# Designing a minibinder against a clostridial DUF1893 protein

The starting design is an 81-residue helical minibinder that lays its first two helices against the C-terminal region of a DUF1893 domain-containing protein from Clostridia.

Starting design: SKEFREVLEFLVKYSSKPKNAANILREAIGAKEFQEFFIEQLRERIKKGKVSKRLIQLLRISVENVEKPEKYKELLKLAES

Target: MNQMIELAKQKLSEGFSCVAARDGAVLAARSGRGIAPLLALYEETPELLRGASVADKVIGRAAATVLVMAGAREVYGEIMSVHGAEQLRAHGIACTFGTEVPRIDNRAKDGMCPMEQSSFTGETAEENYASLRAFIAARDARLAAAEKK

Predicted structure:
């Protein structure tokens, strides 16, 4: 039993949505919508995720792609999709979950659906991550243009 | 803009992945400014003789996935001539 994953899961129960723990400590605890906290951690401070035990409220294939790129050691999702679990296991990352679902429910924002779609298009985690980043850049460009009106 | 260039680079590089390229293109062309930028960049490459198989594929994806494909059809004919 990895003691760090239990420490990370405890922080989820306190209201955080994404928690990384390693070496006896919680290194990051974030709240936010969808993949945003995890993605920000990876892009801003990827070293906190490398070899870390990561607990997150919802892990689909897009989140799993980021966790693979980050080199996480072990992952827990309160909700985890079959596709997310497959991606993690295919890259040697141990995963557990509260509830496994066939796919990420659209009950979340539609932004998750298009991001999930982007995570299926490549043959490697790197290709899927590039696709995810391009989608975010396209959305940000579209939203920025709308604000100028 | 930085976002415009990032999206263009992805579309050129991954035109061999038509579903993914189409998904990204549809999101981006919701902005008229991106569409104008994109058309000008495609025209520039054709004008300079930089017509690769990826550019042709991207033009075909564009024709199939934009609401008003006429300018892309013109570029595609020019690129193939």
């Amino acid at each position: 039993m990895n003691q760090m994953i239990e420490l990370a899961k405890q922080k989820l129960s306190e209201g955080f949505s994404c928690v990384a723990a390693r070496d006896g400590a919680v290194l990051a605890a974030r709240s936010g919508r969808g993949i945003a906290p995890l993605l920000a951690l990876y892009e801003e401070t990827p070293e906190l995720l490398r070899g870390a035990s990561v607990a997150d409220k919802v892990i689909g294939r897009a989140a799993a792609t980021v966790l693979v790129m980050a080199g996480a050691r072990e992952v827990y999702g309160e909700i985890m999709s079959v596709h997310g679990a497959e991606q993690l296991r295919a890259h040697g990352i141990a995963c557990t979950f509260g509830t496994e679902v066939p796919r990420i429910d659209n009950r979340a924002k539609d932004g998750m659906c298009p991001m999930e779609q982007s995570s299926f298009t490549g043959e490697t985690a790197e290709e899927n991550y590039a696709s995810l980043r391009a989608f975010i850049a396209a959305r940000d460009a579209r939203l920025a243009a709308a604000e100028k009106k | 803009s930085k976002e415009f260039r990032e999206v263009l680079e992805f579309l050129v590089k991954y035109s061999s992945k038509p579903k993914n390229a189409a998904n990204i293109l549809r999101e981006a062309i919701g902005a008229k400014e991106f569409q104008e930028f994109f058309i000008e960049q495609l025209r520039e490459r054709i004008k300079k003789g930089k017509v690769s198989k990826r550019l042709i594929q991207l033009l075909r994806i564009s024709v199939e996935n934009v609401e008003k494909p006429e300018k892309y059809k013109e570029l595609l004919k020019l690129a193939e001539s």

On binder helix 1, Glu3, Phe4, Glu6, Val7, Phe10 and Tyr14 cover an alanine-rich face of the target formed by Ala130, Ser131, Ala134, Ala137, Ala138 and Ala141. In the following loop, Lys17 forms salt bridges with target Glu123 and Glu127. From binder helix 2, Asn20 hydrogen-bonds to target Thr121 and Ser131, and Asn23 to Ser118. Binder Ile24 and Glu27 both rest on target Phe135, and Glu27 also pairs with target Arg142.

Every structure and every verdict on binding here comes from a computed model of the interface, not from measurement.

## Design 1: F4Y + N23F

F4Y + N23F is predicted to be advantageous relative to the starting design. Binder Tyr4 sits on target Ala141, as phenylalanine did. Binder Phe23 trades the hydrogen bond to target Ser118 for packing against Gln117, Ser118 and Phe135. Elsewhere, binder Glu6 gains a salt bridge with target Arg133, while Asn20 loses its bond to target Ser131.

The broader surface of the ring at position 23 is a plausible source of the gain, although neither substitution is tested alone. Both are carried forward in the running best.

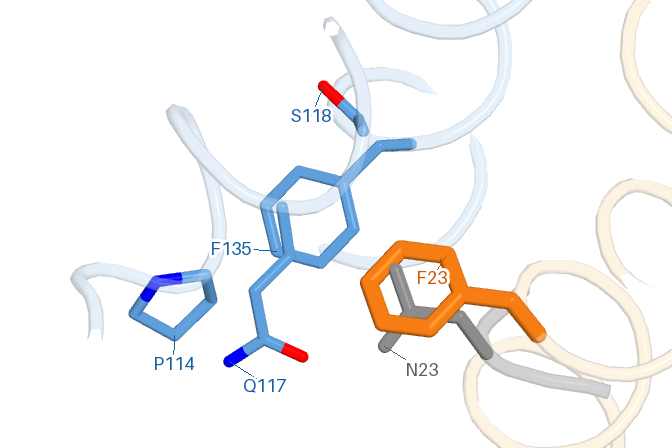
N23F beside target Pro114, Gln117, Ser118 and Phe135, with the old side chain in gray, the new one in orange and target residues in blue. Only one of the repeated predictions is pictured each time, with dashes for its possible hydrogen bonds; the text counts only contacts that most of the models share.

## Design 2: F23N + E27N

With F23N + E27N, predicted affinity is far lower than for the running best. Binder helix 2 gives up both the aromatic ring and the charge that pairs with target Arg142, and the complex cannot be modelled reliably. Since the starting design docks with Asn23, suspicion falls on the shorter, neutral Asn27. Neither substitution is kept.

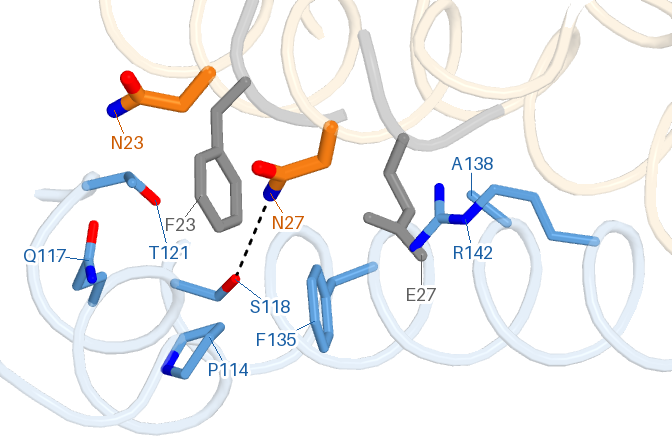
F23N and E27N near target Gln117, Ser118, Phe135, Ala138 and Arg142.

## Design 3: E6P + E27N

E6P + E27N is predicted to be severely damaging and is dropped. It removes the binder glutamates that pair with target Arg133 and Arg142, and no dependable binding arrangement emerges. Proline, which lacks a backbone amide hydrogen, may also distort helix 1. E27N is common to this design and the previous one, which suggests, without proving, that Glu27 matters.

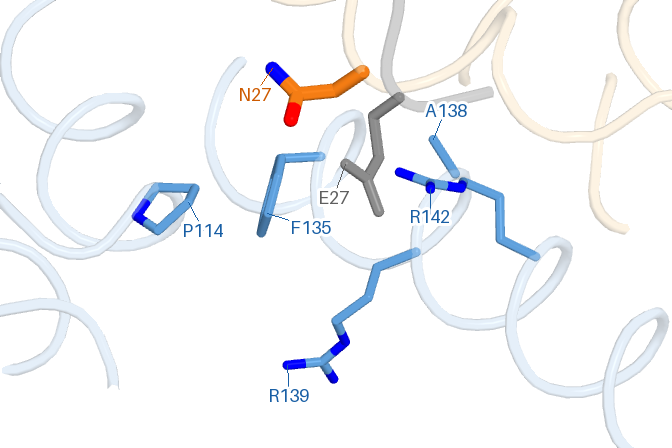
E27N facing target Phe135, Ala138, Arg139 and Arg142.

## Design 4: F23L

F23L is predicted to be tolerated, with essentially no change. Binder Leu23 still touches target Gln117 and Ser118 but no longer Phe135. Other contacts shift: binder Asn20 regains its bond to target Ser131, binder Glu27 and Ala28 add packing on Arg142 and Ala138, and Lys17 loses its bridge to target Glu123. An aliphatic side chain thus appears able to stand in for the ring. The running best retains Phe23.

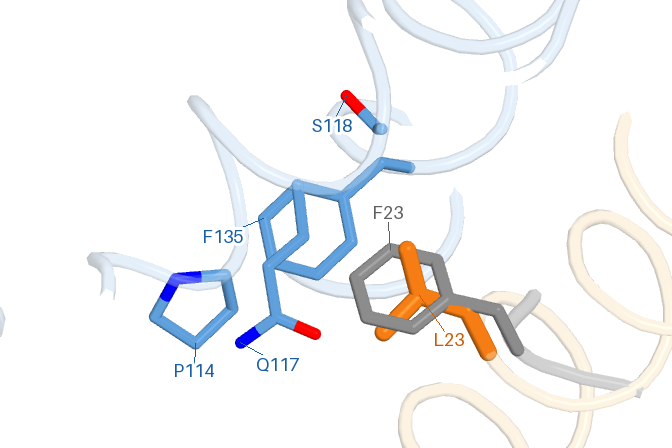
F23L alongside target Pro114, Gln117, Ser118 and Phe135.

## Design 5: E6W + Y14Q

E6W + Y14Q gives much lower predicted affinity and is set aside. In the running best, binder Glu6 meets target Arg133 and Ala137, while Tyr14 lies against target Glu127 and Ala130. The variant's placement is uncertain, so the lost salt bridge, the bulk of tryptophan and the missing tyrosine ring all remain possible causes.

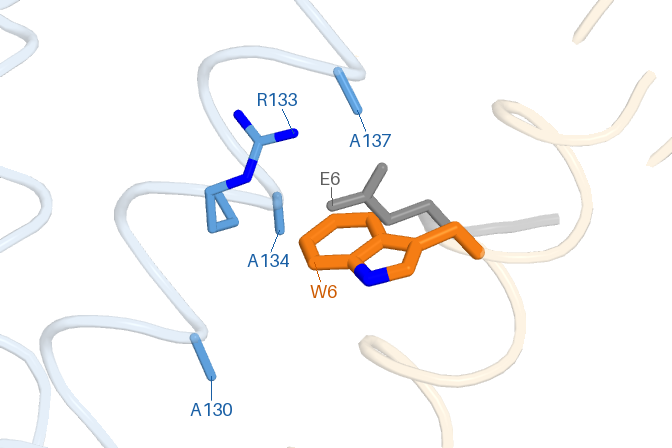
E6W, overlaid on the earlier design's pose, with target Ala130, Arg133, Ala134 and Ala137.

## Design 6: F10E + A28F

The pair F10E + A28F is predicted to be highly damaging. Binder Phe10 normally covers target Ala130, Ser131 and Ala134, whereas Ala28 only grazes target Ala138. The variant has no trustworthy docked structure. A carboxylate would probably be costly to bury on this mostly nonpolar patch, and a ring at position 28 may not fit. Both substitutions are discarded.

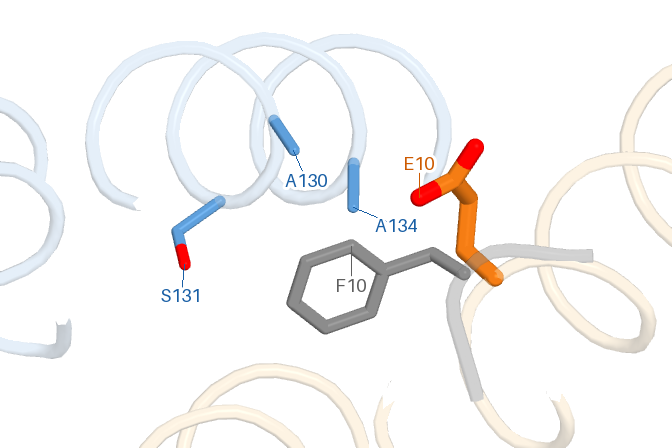
F10E opposite target Ala130, Ser131 and Ala134.

## Design 7: E33F

E33F alone makes predicted affinity far lower. Glu33, on binder helix 3, has no consistent target contact in the running best, and the phenylalanine variant cannot be placed with confidence. The contacts do not explain this result. Glu33 stays.

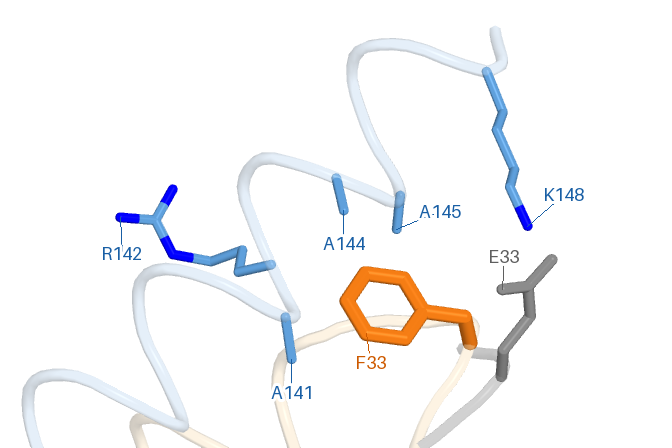
E33F, superimposed on the earlier design's pose, near target Ala141, Arg142, Ala145 and Lys148.

## Design 8: E3N + V7I

For E3N + V7I, predicted affinity is higher. Both helix 1 positions keep their target partners: Ala137 for Asn3, and Ala137 and Ala138 for Ile7. Binder Glu27, Ala28 and Ala31 gain packing against target Arg142, Ala138 and Ala141 respectively, while Glu6 slips off target Ala137.

Isoleucine keeps the β-branching of valine and adds a carbon, which may better fill the space over the small alanines. Its effect cannot be separated from that of Asn3, and both enter the running best.

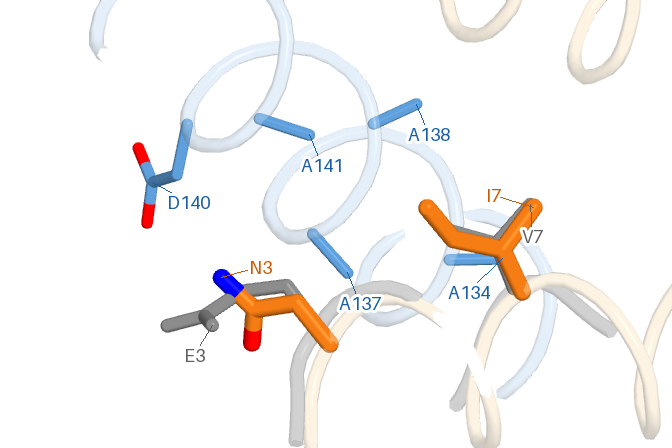
E3N and V7I against target Ala134, Ala137, Ala138, Asp140 and Ala141.

## Design 9: I7L + Y14I

I7L + Y14I is predicted to be strongly damaging. Binder Leu7 holds target Ala138 but loses Ala137, and Ile14 makes no lasting contact where tyrosine met target Glu127 and Ala130. Binder Asn3 and Ala28 also lose their packing, and Glu6 its bridge to target Arg133. Helix 1 seems to depend on side-chain shape as well as hydrophobicity. The running best is unchanged.

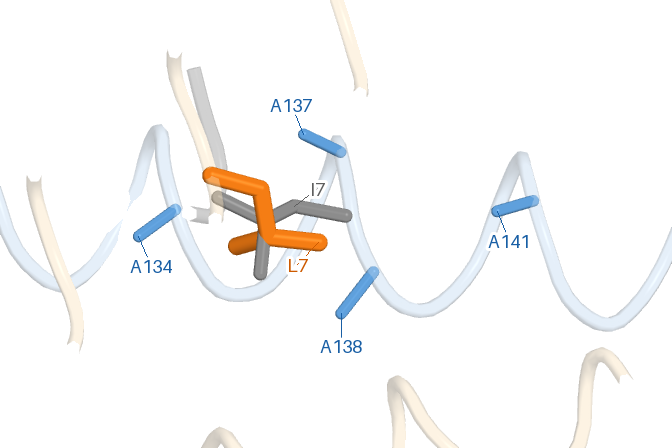
I7L over target Ala134, Ala137, Ala138 and Ala141.

## Design 10: I7M + N20R

After I7M + N20R, predicted affinity is much lower, and neither substitution is retained. The binder loses its branched side chain over target Ala137 and Ala138, along with the amide that bonds to target Thr121 and Ser131 in the running best. Arginine may be hard to accommodate despite the nearby target Glu127, but without a reliable model of the complex either change could be responsible.

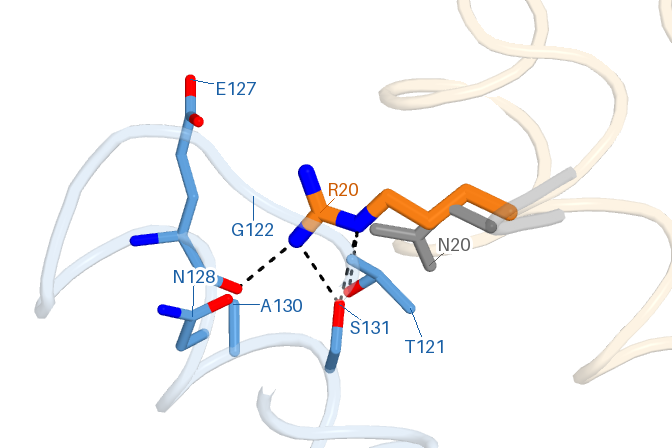
N20R among target Thr121, Gly122, Glu127 and Ser131.

## Design 11: K17M + N20V

K17M + N20V is predicted to be damaging and is not adopted. Binder Met17 touches target Glu127 but cannot form lysine's salt bridge. Val20 only brushes target Thr121, Gly122 and Ser131, and binder Tyr14 loses contact with Glu127. The likely problem is that polar interactions are given up with little packing in return.

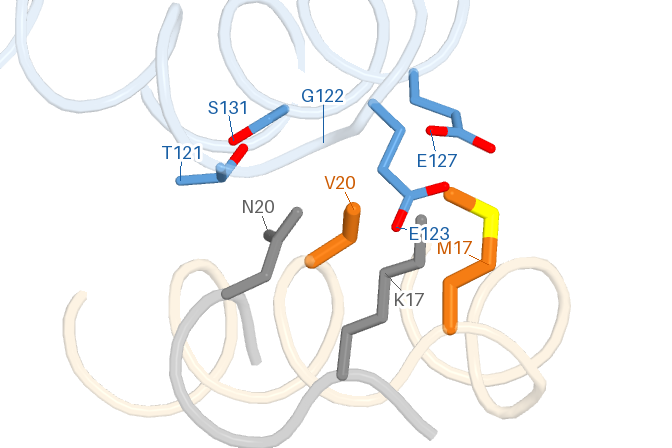
K17M and N20V beside target Thr121, Gly122, Glu123, Glu127 and Ser131.

## Design 12: I24L + E27I

I24L + E27I leaves predicted affinity far lower. In the running best, binder Ile24 sits on target Ala134 and Phe135, and Glu27 lies along target Phe135, Ala138 and Arg139 while pairing with Arg142. The variant finds no convincing fit. Isoleucine cannot replace that salt bridge, which again points to Glu27, though the altered branching at position 24 may contribute. The pair is dropped.

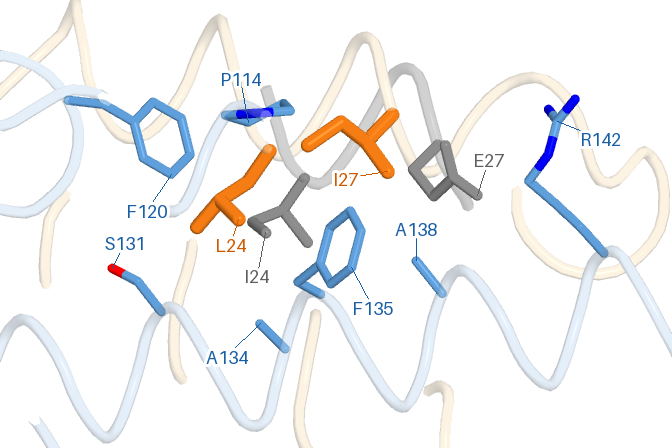
I24L and E27I with target Ala134, Phe135, Ala138 and Arg142.

## Design 13: Y4P + K17P

The combination Y4P + K17P is predicted to be very damaging and is rejected. It removes the binder ring on target Ala141 and the charge that meets target Glu127, leaving the binding geometry unresolved. The prolines may also strain helix 1 and the loop after it.

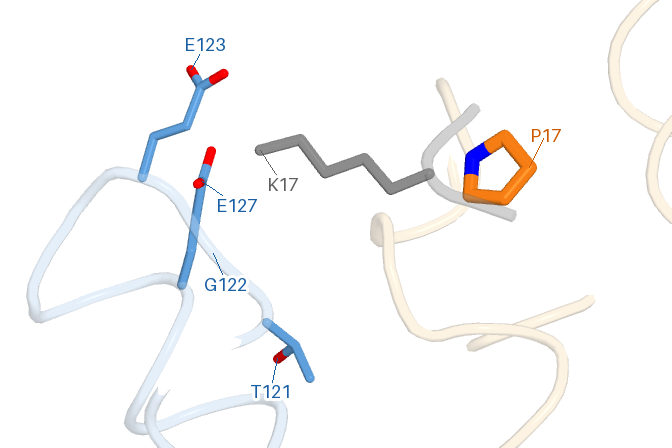
K17P, laid onto the earlier design's pose, near target Thr121, Gly122, Glu123 and Glu127.

## Design 14: I7N + F23R

With I7N + F23R, predicted affinity is sharply lower. Binder Ile7, over target Ala137 and Ala138, becomes polar, and Phe23, beside target Phe135, becomes charged. No credible complex results, perhaps because these groups are costly to remove from water at sites that suit hydrophobic packing. Ile7 and Phe23 remain.

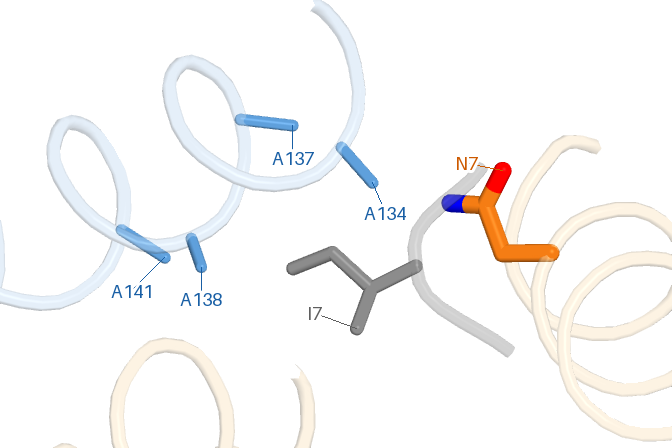
I7N, placed on the earlier design's pose, with target Ala134, Ala137, Ala138 and Ala141.

## Design 15: N20M

N20M is predicted to be strongly advantageous. Binder Met20 gives up the hydrogen bonds to target Thr121 and Ser131 and lies across Thr121, Gly122 and Glu127. Neighbouring binder Lys19 now hydrogen-bonds to the backbone of target Phe120 and touches Thr121. Binder Glu6 regains target Ala137, while Ala28 loses target Ala138.

This substitution is made alone, so it earns the credit. A long, flexible, uncharged side chain probably reaches across this target loop in a way that short valine and charged arginine do not, although those were each paired with another change. Met20 joins the running best.

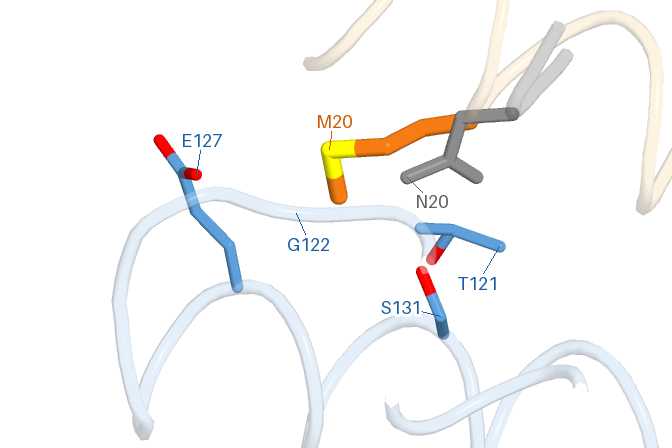
N20M next to target Thr121, Gly122, Glu127 and Ser131.

## Design 16: G30L

G30L leaves predicted affinity about the same. On binder helix 2, Leu30 rests against target Arg142, which glycine scarcely reached, but binder Ala31 loses its contact with target Ala141. The two effects may cancel, and the running best keeps Gly30.

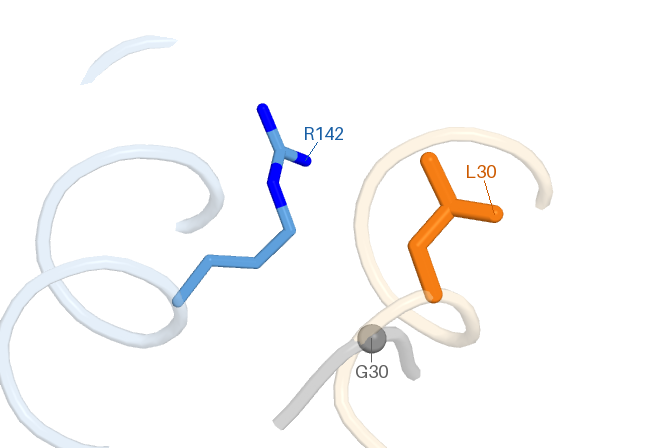
G30L beside target Arg142.

## The final design

The overall best is design 15, which carries E3N + F4Y + V7I + N20M + N23F. Its predicted affinity is far higher than that of the starting design, and its interface is modelled with confidence.

Final sequence: SKNYREILEFLVKYSSKPKMAAFILREAIGAKEFQEFFIEQLRERIKKGKVSKRLIQLLRISVENVEKPEKYKELLKLAES

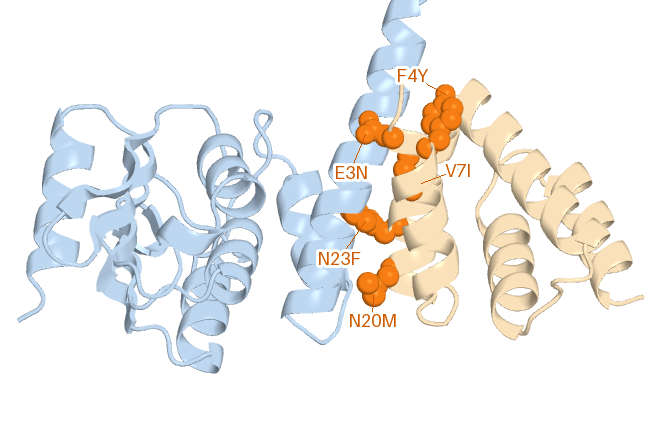
The whole final complex, with the target in pale blue, the binder in pale orange and side chains that differ from the start as orange spheres.

## What this target wants from a binder

The predictions favor well-fitted nonpolar side chains over the target's alanine-rich helix, supplied by binder Tyr4, Ile7, Phe10, Tyr14 and Ile24. The clearest single preference is for methionine at binder position 20, across target Thr121, Gly122 and Glu127. At binder position 23, phenylalanine and leucine serve about equally against target Gln117 and Ser118.

Around this core, the favored design matches the target's charges: binder Glu6 meets Arg133, Lys17 meets Glu123 and Glu127, and Glu27 meets Arg142. Binder Glu33 is also worth keeping, and in the final model it pairs with target Lys148.

The predictions disfavor designs that remove these charges, put polar residues at binder positions 7 or 10, or introduce proline into helix 1 or the following loop. Even conservative swaps at positions 7 and 24 deserve caution. Most of these warnings come from paired substitutions, so they apply more firmly to the combinations than to any one residue.